# Shaping a nanobody against a bacterial DUF1771 protein

A lone tryptophan marks one end of a helical site on the target, a bacterial DUF1771 domain-containing protein. Beyond it lie a glutamine, a phenylalanine and a run of charged side chains.

Target sequence: MNQDTIHQLHREAARQHELAAHSHRTASEHNEKGDNPAGNWHMQRAQEFSDRAYELAKEAHNKSGQIESL

Starting nanobody: EVQLVESGGGLVKPGGSLRLSCAASGFTVDDYPMAWFRQAPGKEREFVSAIGLIGWTKYADSVKGRFTISRDNAKNSLYLQMNSLRAEDTAVYYCARADNPGNSYRASSYDYWGQGTLVTVSS

Every effect on binding described here is a computational judgment, drawn from how a structure prediction model rates the interface, so neither structures nor outcomes are measured. Each step alters the template, the best design so far. Substitutions are always in the nanobody, and numbering is sequential along each chain, without an antibody scheme.

## Step 1

Problem: What do G52L in CDR2 and Y105R in CDR3 do to the starting design?

Solution: The pair comes out ahead in the prediction and becomes the template. Gly52 only grazes target Glu48, whereas Leu52 rests against it. Nanobody Leu53 now packs there too, and nanobody Lys58 gains a salt bridge to target Glu55. Position 105 has no lasting contact either way, so leucine is the likelier contributor, though it is not isolated.

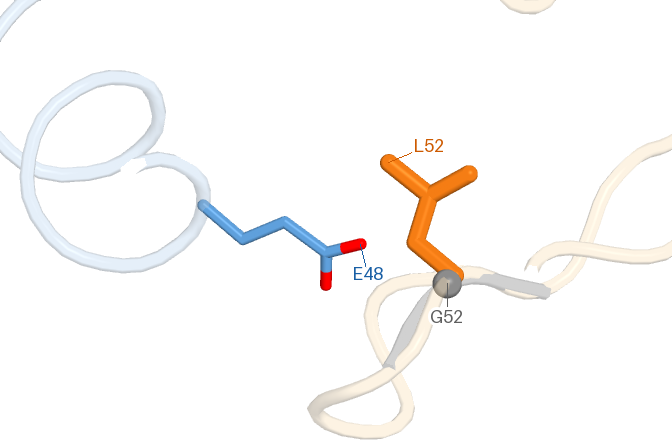
G52L beside target Glu48, with the old side chain gray, the new one orange and target residues blue. The close-ups each come from a single predicted structure, whose polar contacts are dashed; some don't hold up in repeat predictions, and the text doesn't count them.

## Step 2

Problem: How does L52G fare with S109D in CDR3?

Solution: It underperforms in silico. Positions 52 and 53 give up their packing against target Glu48, while residue 109 holds no stable contact. The missing leucine is a plausible cause.

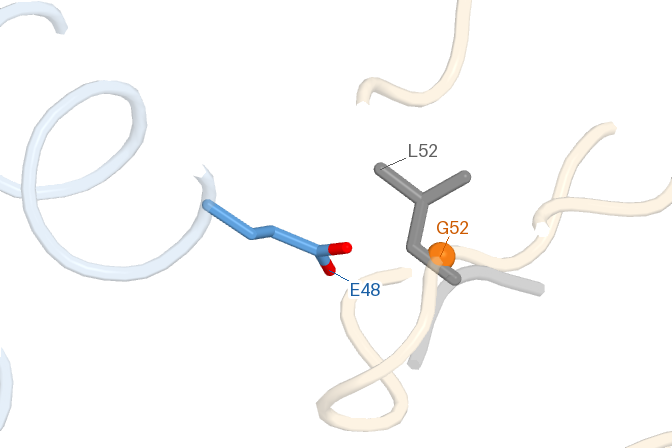
L52G beside target Glu48.

## Step 3

Problem: What follows from T57P in CDR2 and P101G in CDR3?

Solution: Predicted affinity is higher, and both substitutions join the template. Pro101 leans on target Gln44, whereas Gly101 forms a backbone hydrogen bond to it, perhaps through added flexibility. Position 57 has no persistent contact, although proline might stiffen CDR2. Their contributions cannot be separated.

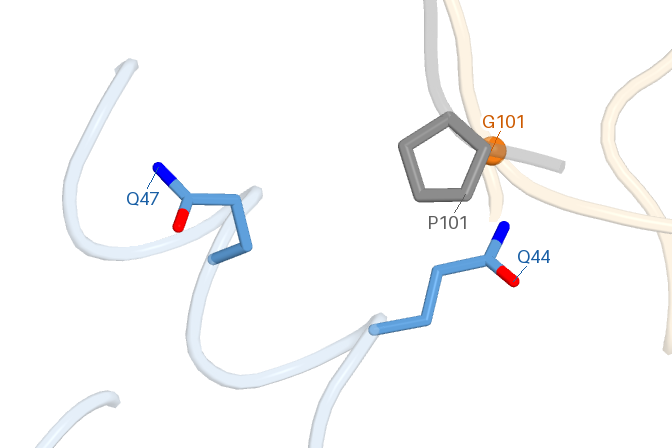
P101G with target Gln44 and Gln47.

## Step 4

Problem: What happens when L52G accompanies S104V in CDR3?

Solution: The variant falls far behind in the prediction. Gly52 scarcely reaches target Glu48, nanobody Ile54 loses its packing against target Arg52, and the salt bridge to target Glu55 disappears. Residue 104 has no regular partner, which suggests that Leu52 helps seat the surrounding loop.

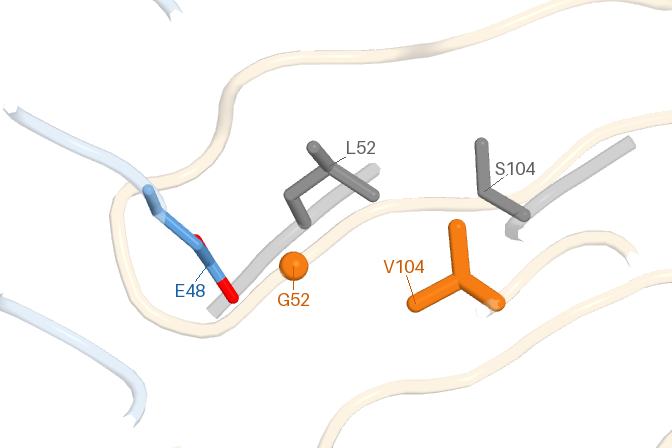
L52G and S104V with target Glu48.

## Step 5

Problem: W56Y exchanges aromatic residues in CDR2. With what result?

Solution: Predicted affinity is far lower. Trp56 lies across target Asp51, Arg52 and Glu55, while the tyrosine variant cannot be placed reliably. The smaller ring probably cannot cover the same stretch of helix.

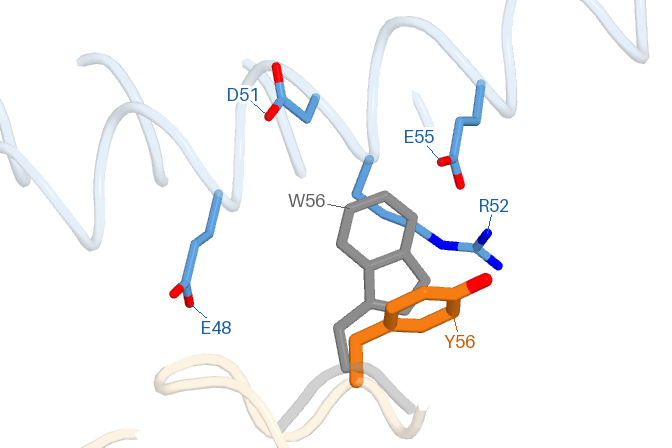
W56Y with target Glu48, Asp51, Arg52 and Glu55.

## Step 6

Problem: How do D31I in CDR1 and I54F in CDR2 perform?

Solution: They underperform badly in silico, leaving the binding mode uncertain. In the template, Asp31 has a backbone hydrogen bond to target Trp41, and Ile54 nestles among target Arg45, Glu48, Phe49 and Arg52. A phenyl ring may fit that niche poorly, but either substitution could be responsible.

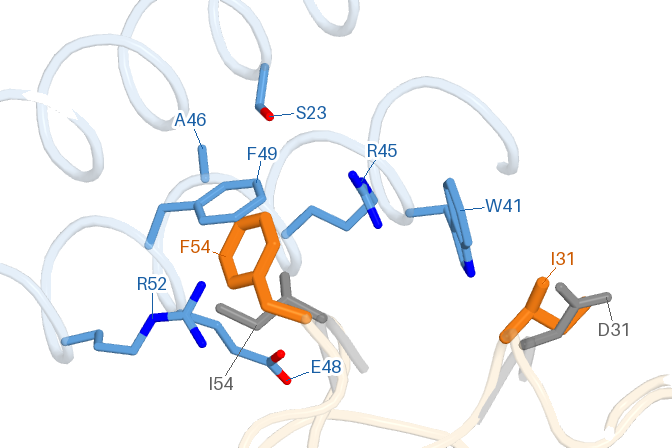
I54F and D31I laid onto the template's pose, with target Ser23, Trp41, Arg45, Ala46, Glu48, Phe49 and Arg52.

## Step 7

Problem: G101D puts an acid in CDR3. What is the effect?

Solution: Predicted affinity drops steeply. Gly101 has a backbone hydrogen bond to target Gln44, but with aspartate no dependable complex emerges. Repulsion from nearby target Glu48 is one possible reason.

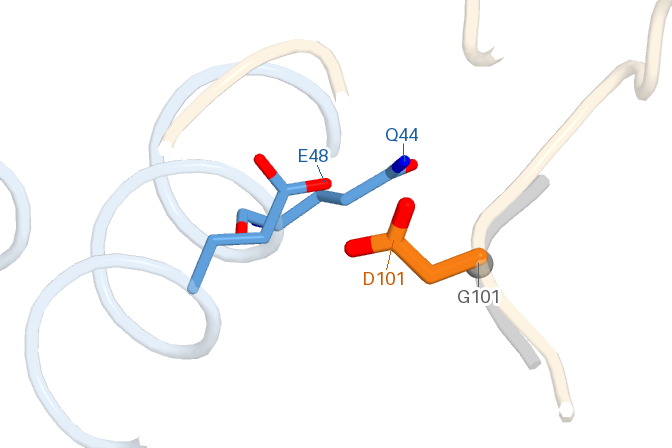
G101D laid onto the template's pose, with target Gln44 and Glu48.

## Step 8

Problem: Where do L53I in CDR2 and G101L leave the design?

Solution: It is about level in the prediction, so the template stays. Ile53 trades packing against target Gln44 for target Trp41, keeping its contacts with target Arg45 and Glu48. Leu101 loses the hydrogen bond and merely brushes target Gln44. Glycine thus seems dispensable in this pairing, and bulk alone is unlikely to explain the aspartate result.

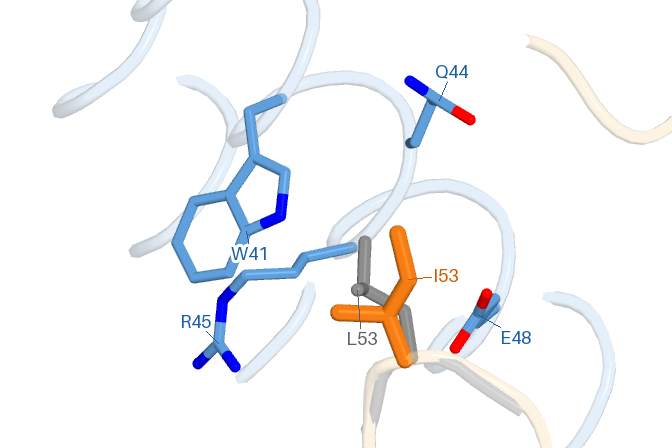
L53I with target Trp41, Gln44, Arg45 and Glu48.

## Step 9

Problem: P33G in CDR1 and L52A both shrink side chains. What results?

Solution: The pair comes out far behind in the prediction, with no trustworthy placement. In the template, Pro33 only skims target Glu48, while Leu52 packs against it. Alanine may be too short to do so, and glycine may loosen CDR1.

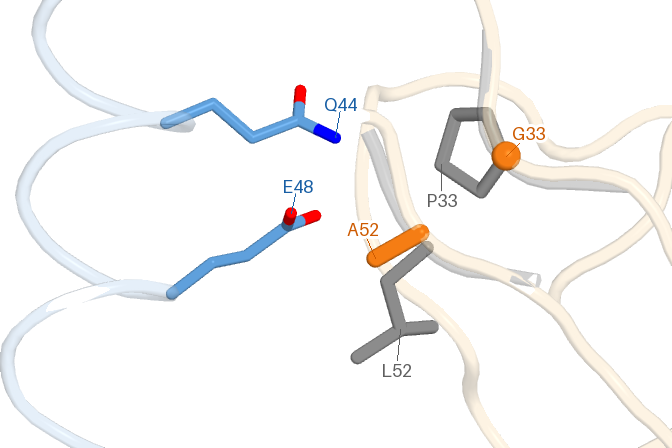
L52A and P33G laid onto the template's pose, with target Gln44 and Glu48.

## Step 10

Problem: How does D31S with I54L compare with the template?

Solution: Its predicted affinity is much lower. The model is too uncertain to show whether the bond to target Trp41 or the packing around position 54 survives. Leucine branches differently from isoleucine, so shape may matter, although D31S clouds that inference.

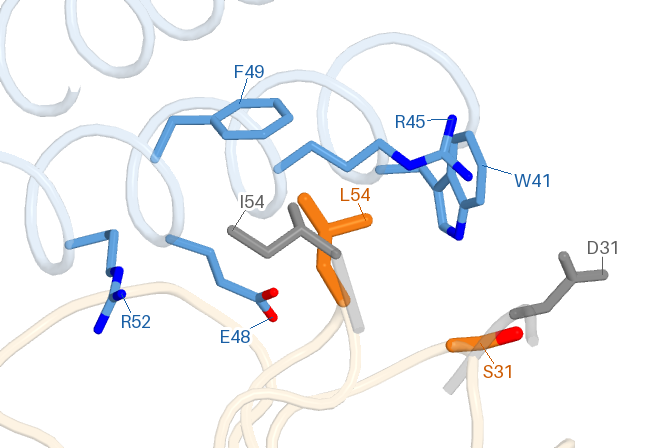
I54L and D31S with target Trp41, Arg45, Glu48, Phe49 and Arg52.

## Step 11

Problem: P33R puts a positive charge in CDR1. What is the effect?

Solution: The variant outperforms the template in silico and replaces it. Where proline hardly meets target Glu48, Arg33 forms a salt bridge with it and a hydrogen bond to target Gln44. Arginine's reach and charge appear well matched to this polar patch.

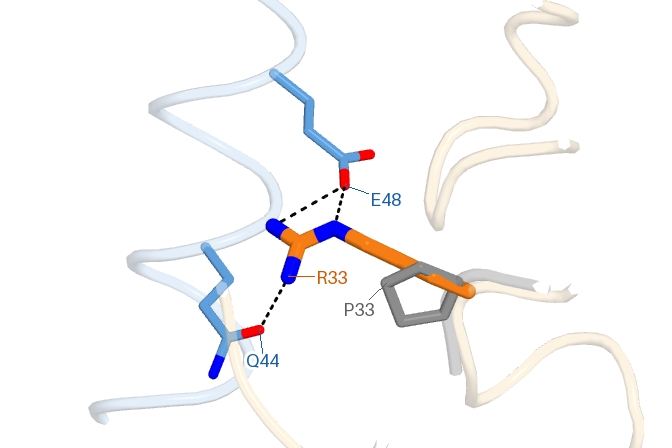
P33R with target Gln44 and Glu48.

## Step 12

Problem: What does L53N do in CDR2?

Solution: It lowers predicted affinity sharply. Leu53 lies against target Gln44, Arg45 and Glu48, whereas the asparagine variant finds no convincing orientation. The carbon-rich stems of these polar target residues probably suit a hydrophobic partner.

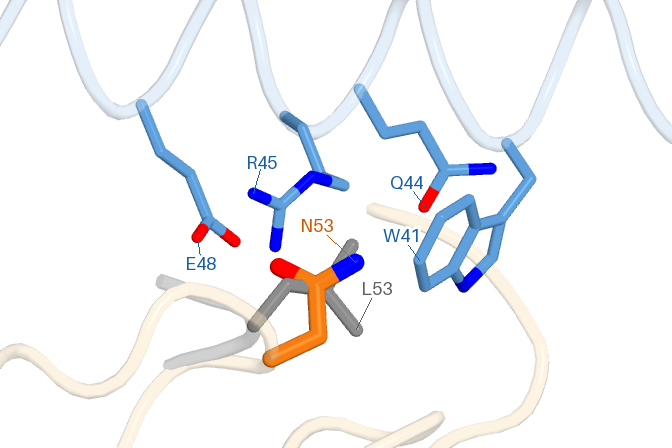
L53N laid onto the template's pose, with target Trp41, Gln44, Arg45 and Glu48.

## Step 13

Problem: How does L53K fare alongside N100V in CDR3?

Solution: It trails far behind in the prediction. Lys53 gains packing against target Trp41 and a hydrogen bond to target Gln44, but stops packing against target Glu48. Nanobody Ile54 also loses target Arg52, while residue 100 only grazes target Gln44 in either form. Lost packing may outweigh the gains, or valine may disturb CDR3.

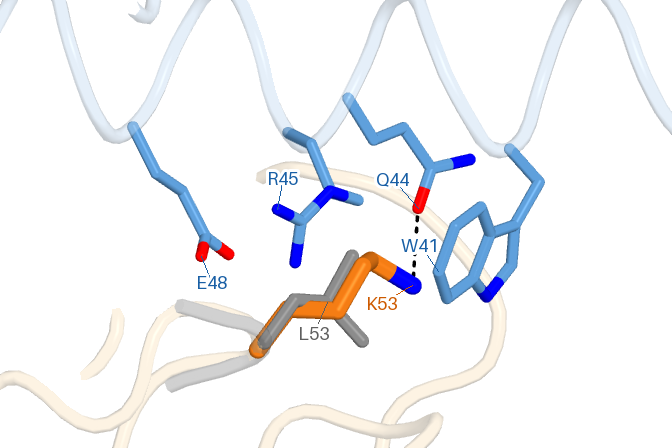
L53K with target Trp41, Gln44, Arg45 and Glu48.

## Step 14

Problem: What comes of combining W56Y and K58F in CDR2?

Solution: The combination underperforms heavily in silico and has no reliable pose. It removes both the broad Trp56 ring and the Lys58 charge that pairs with target Glu55. W56Y alone already does great harm, so the cost of K58F is unknown.

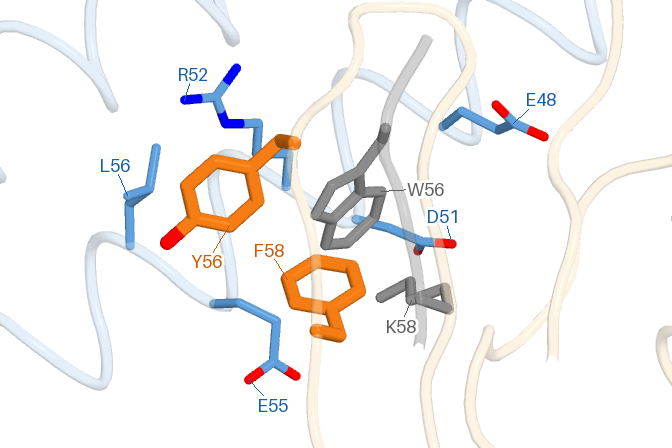
W56Y and K58F with target Glu48, Asp51, Arg52, Glu55 and Leu56.

## Step 15

Problem: How does the design respond to A107E in CDR3?

Solution: Predicted affinity is essentially unchanged, and the template is retained. Neither residue engages the target consistently. Nanobody Ile54 loses its packing against target Arg52, so that contact alone may matter little.

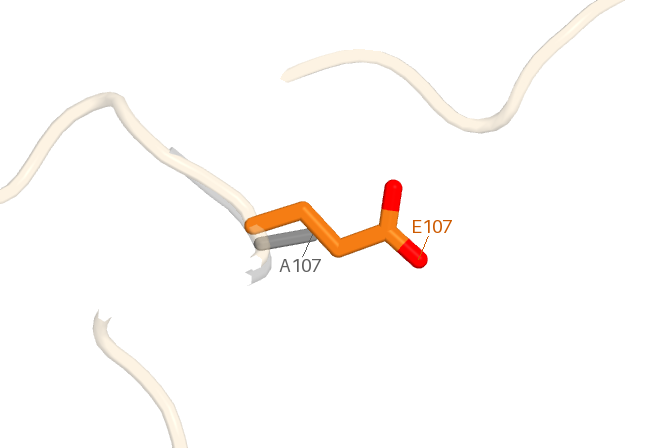
A107E, with no target residue close enough to be drawn.

## Step 16

Problem: I54T introduces a hydroxyl into CDR2. What follows?

Solution: The variant lands far behind in the prediction. Thr54 still meets target Arg45, Glu48 and Phe49 and adds a hydrogen bond to that glutamate, but no longer packs against target Arg52. Given step 15, reduced hydrophobic bulk seems a better explanation than that lost contact alone.

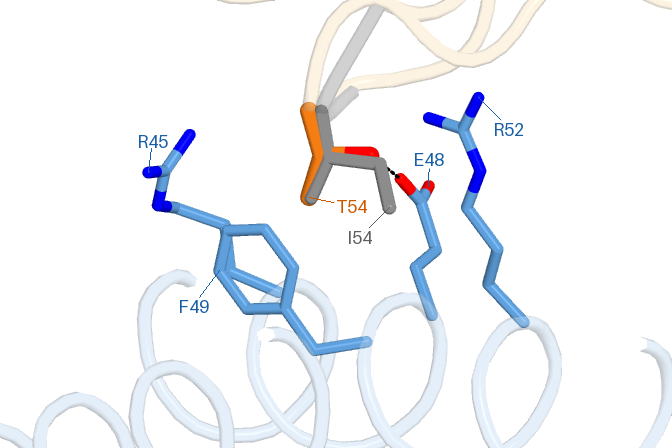
I54T with target Arg45, Glu48, Phe49 and Arg52.

## Step 17

Problem: What is the outcome of R33W in CDR1?

Solution: Predicted affinity is lower. Trp33 donates a hydrogen bond to target Glu48, but the salt bridge and the bond to target Gln44 are gone. A neutral ring apparently replaces only part of what arginine supplies.

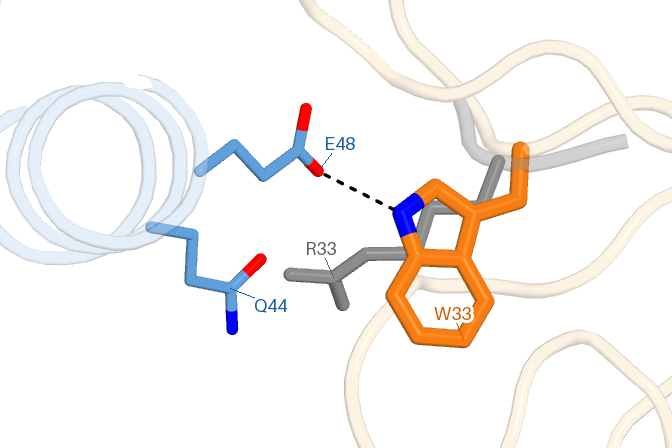
R33W with target Gln44 and Glu48.

## Step 18

Problem: How does L52G perform with S109E in CDR3?

Solution: It underperforms by a wide margin in silico. Packing between position 52 and target Glu48 dwindles to a faint touch, and residue 109 has no stable contact before or after. The recurring loss points to Leu52, although its removal is never tested alone.

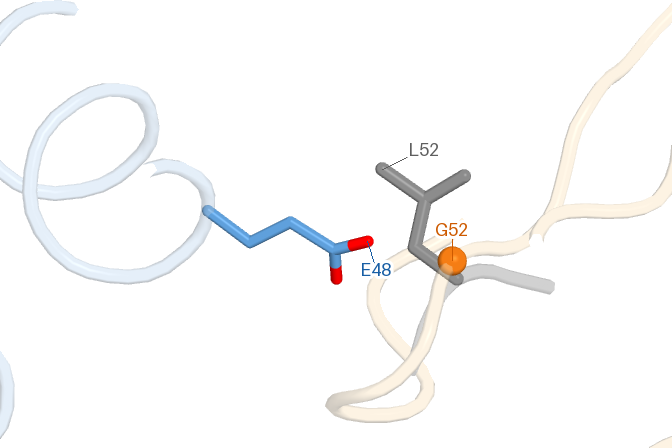
L52G beside target Glu48.

## What this target wants

The best design is the template from step 11, carrying P33R, G52L, T57P, P101G and Y105R. It comes out far ahead of the start in the prediction, and its interface is modelled with moderate confidence.

Final nanobody: EVQLVESGGGLVKPGGSLRLSCAASGFTVDDYRMAWFRQAPGKEREFVSAILLIGWPKYADSVKGRFTISRDNAKNSLYLQMNSLRAEDTAVYYCARADNGGNSRRASSYDYWGQGTLVTVSS

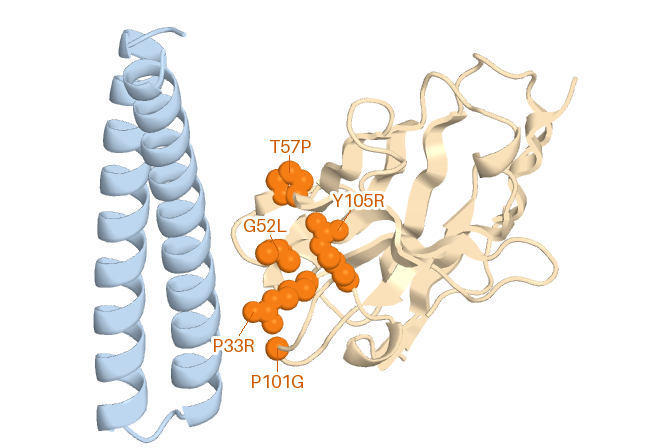
The whole final complex, with the target pale blue, the nanobody pale orange and side chains that differ from the start as orange spheres.

The predictions favor a hydrophobic CDR2 laid along the helix around target Glu48. That means leucine at nanobody position 52, leucine or possibly isoleucine at 53, isoleucine at 54, and tryptophan at 56 to span target Asp51, Arg52 and Glu55. Polar contacts frame this core: nanobody Arg33 pairs with target Glu48 and Gln44, nanobody Lys58 with target Glu55, and nanobody Asp31 with target Trp41 through a backbone hydrogen bond.

In the nanobody, the predictions argue against polar residues at 53 or 54, tyrosine at 56, tryptophan in place of Arg33 and aspartate at 101. Paired substitutions also caution against shrinking Leu52 or reshaping Ile54. On this highly charged surface, they favor adding complementary charge while keeping the hydrophobic packing intact.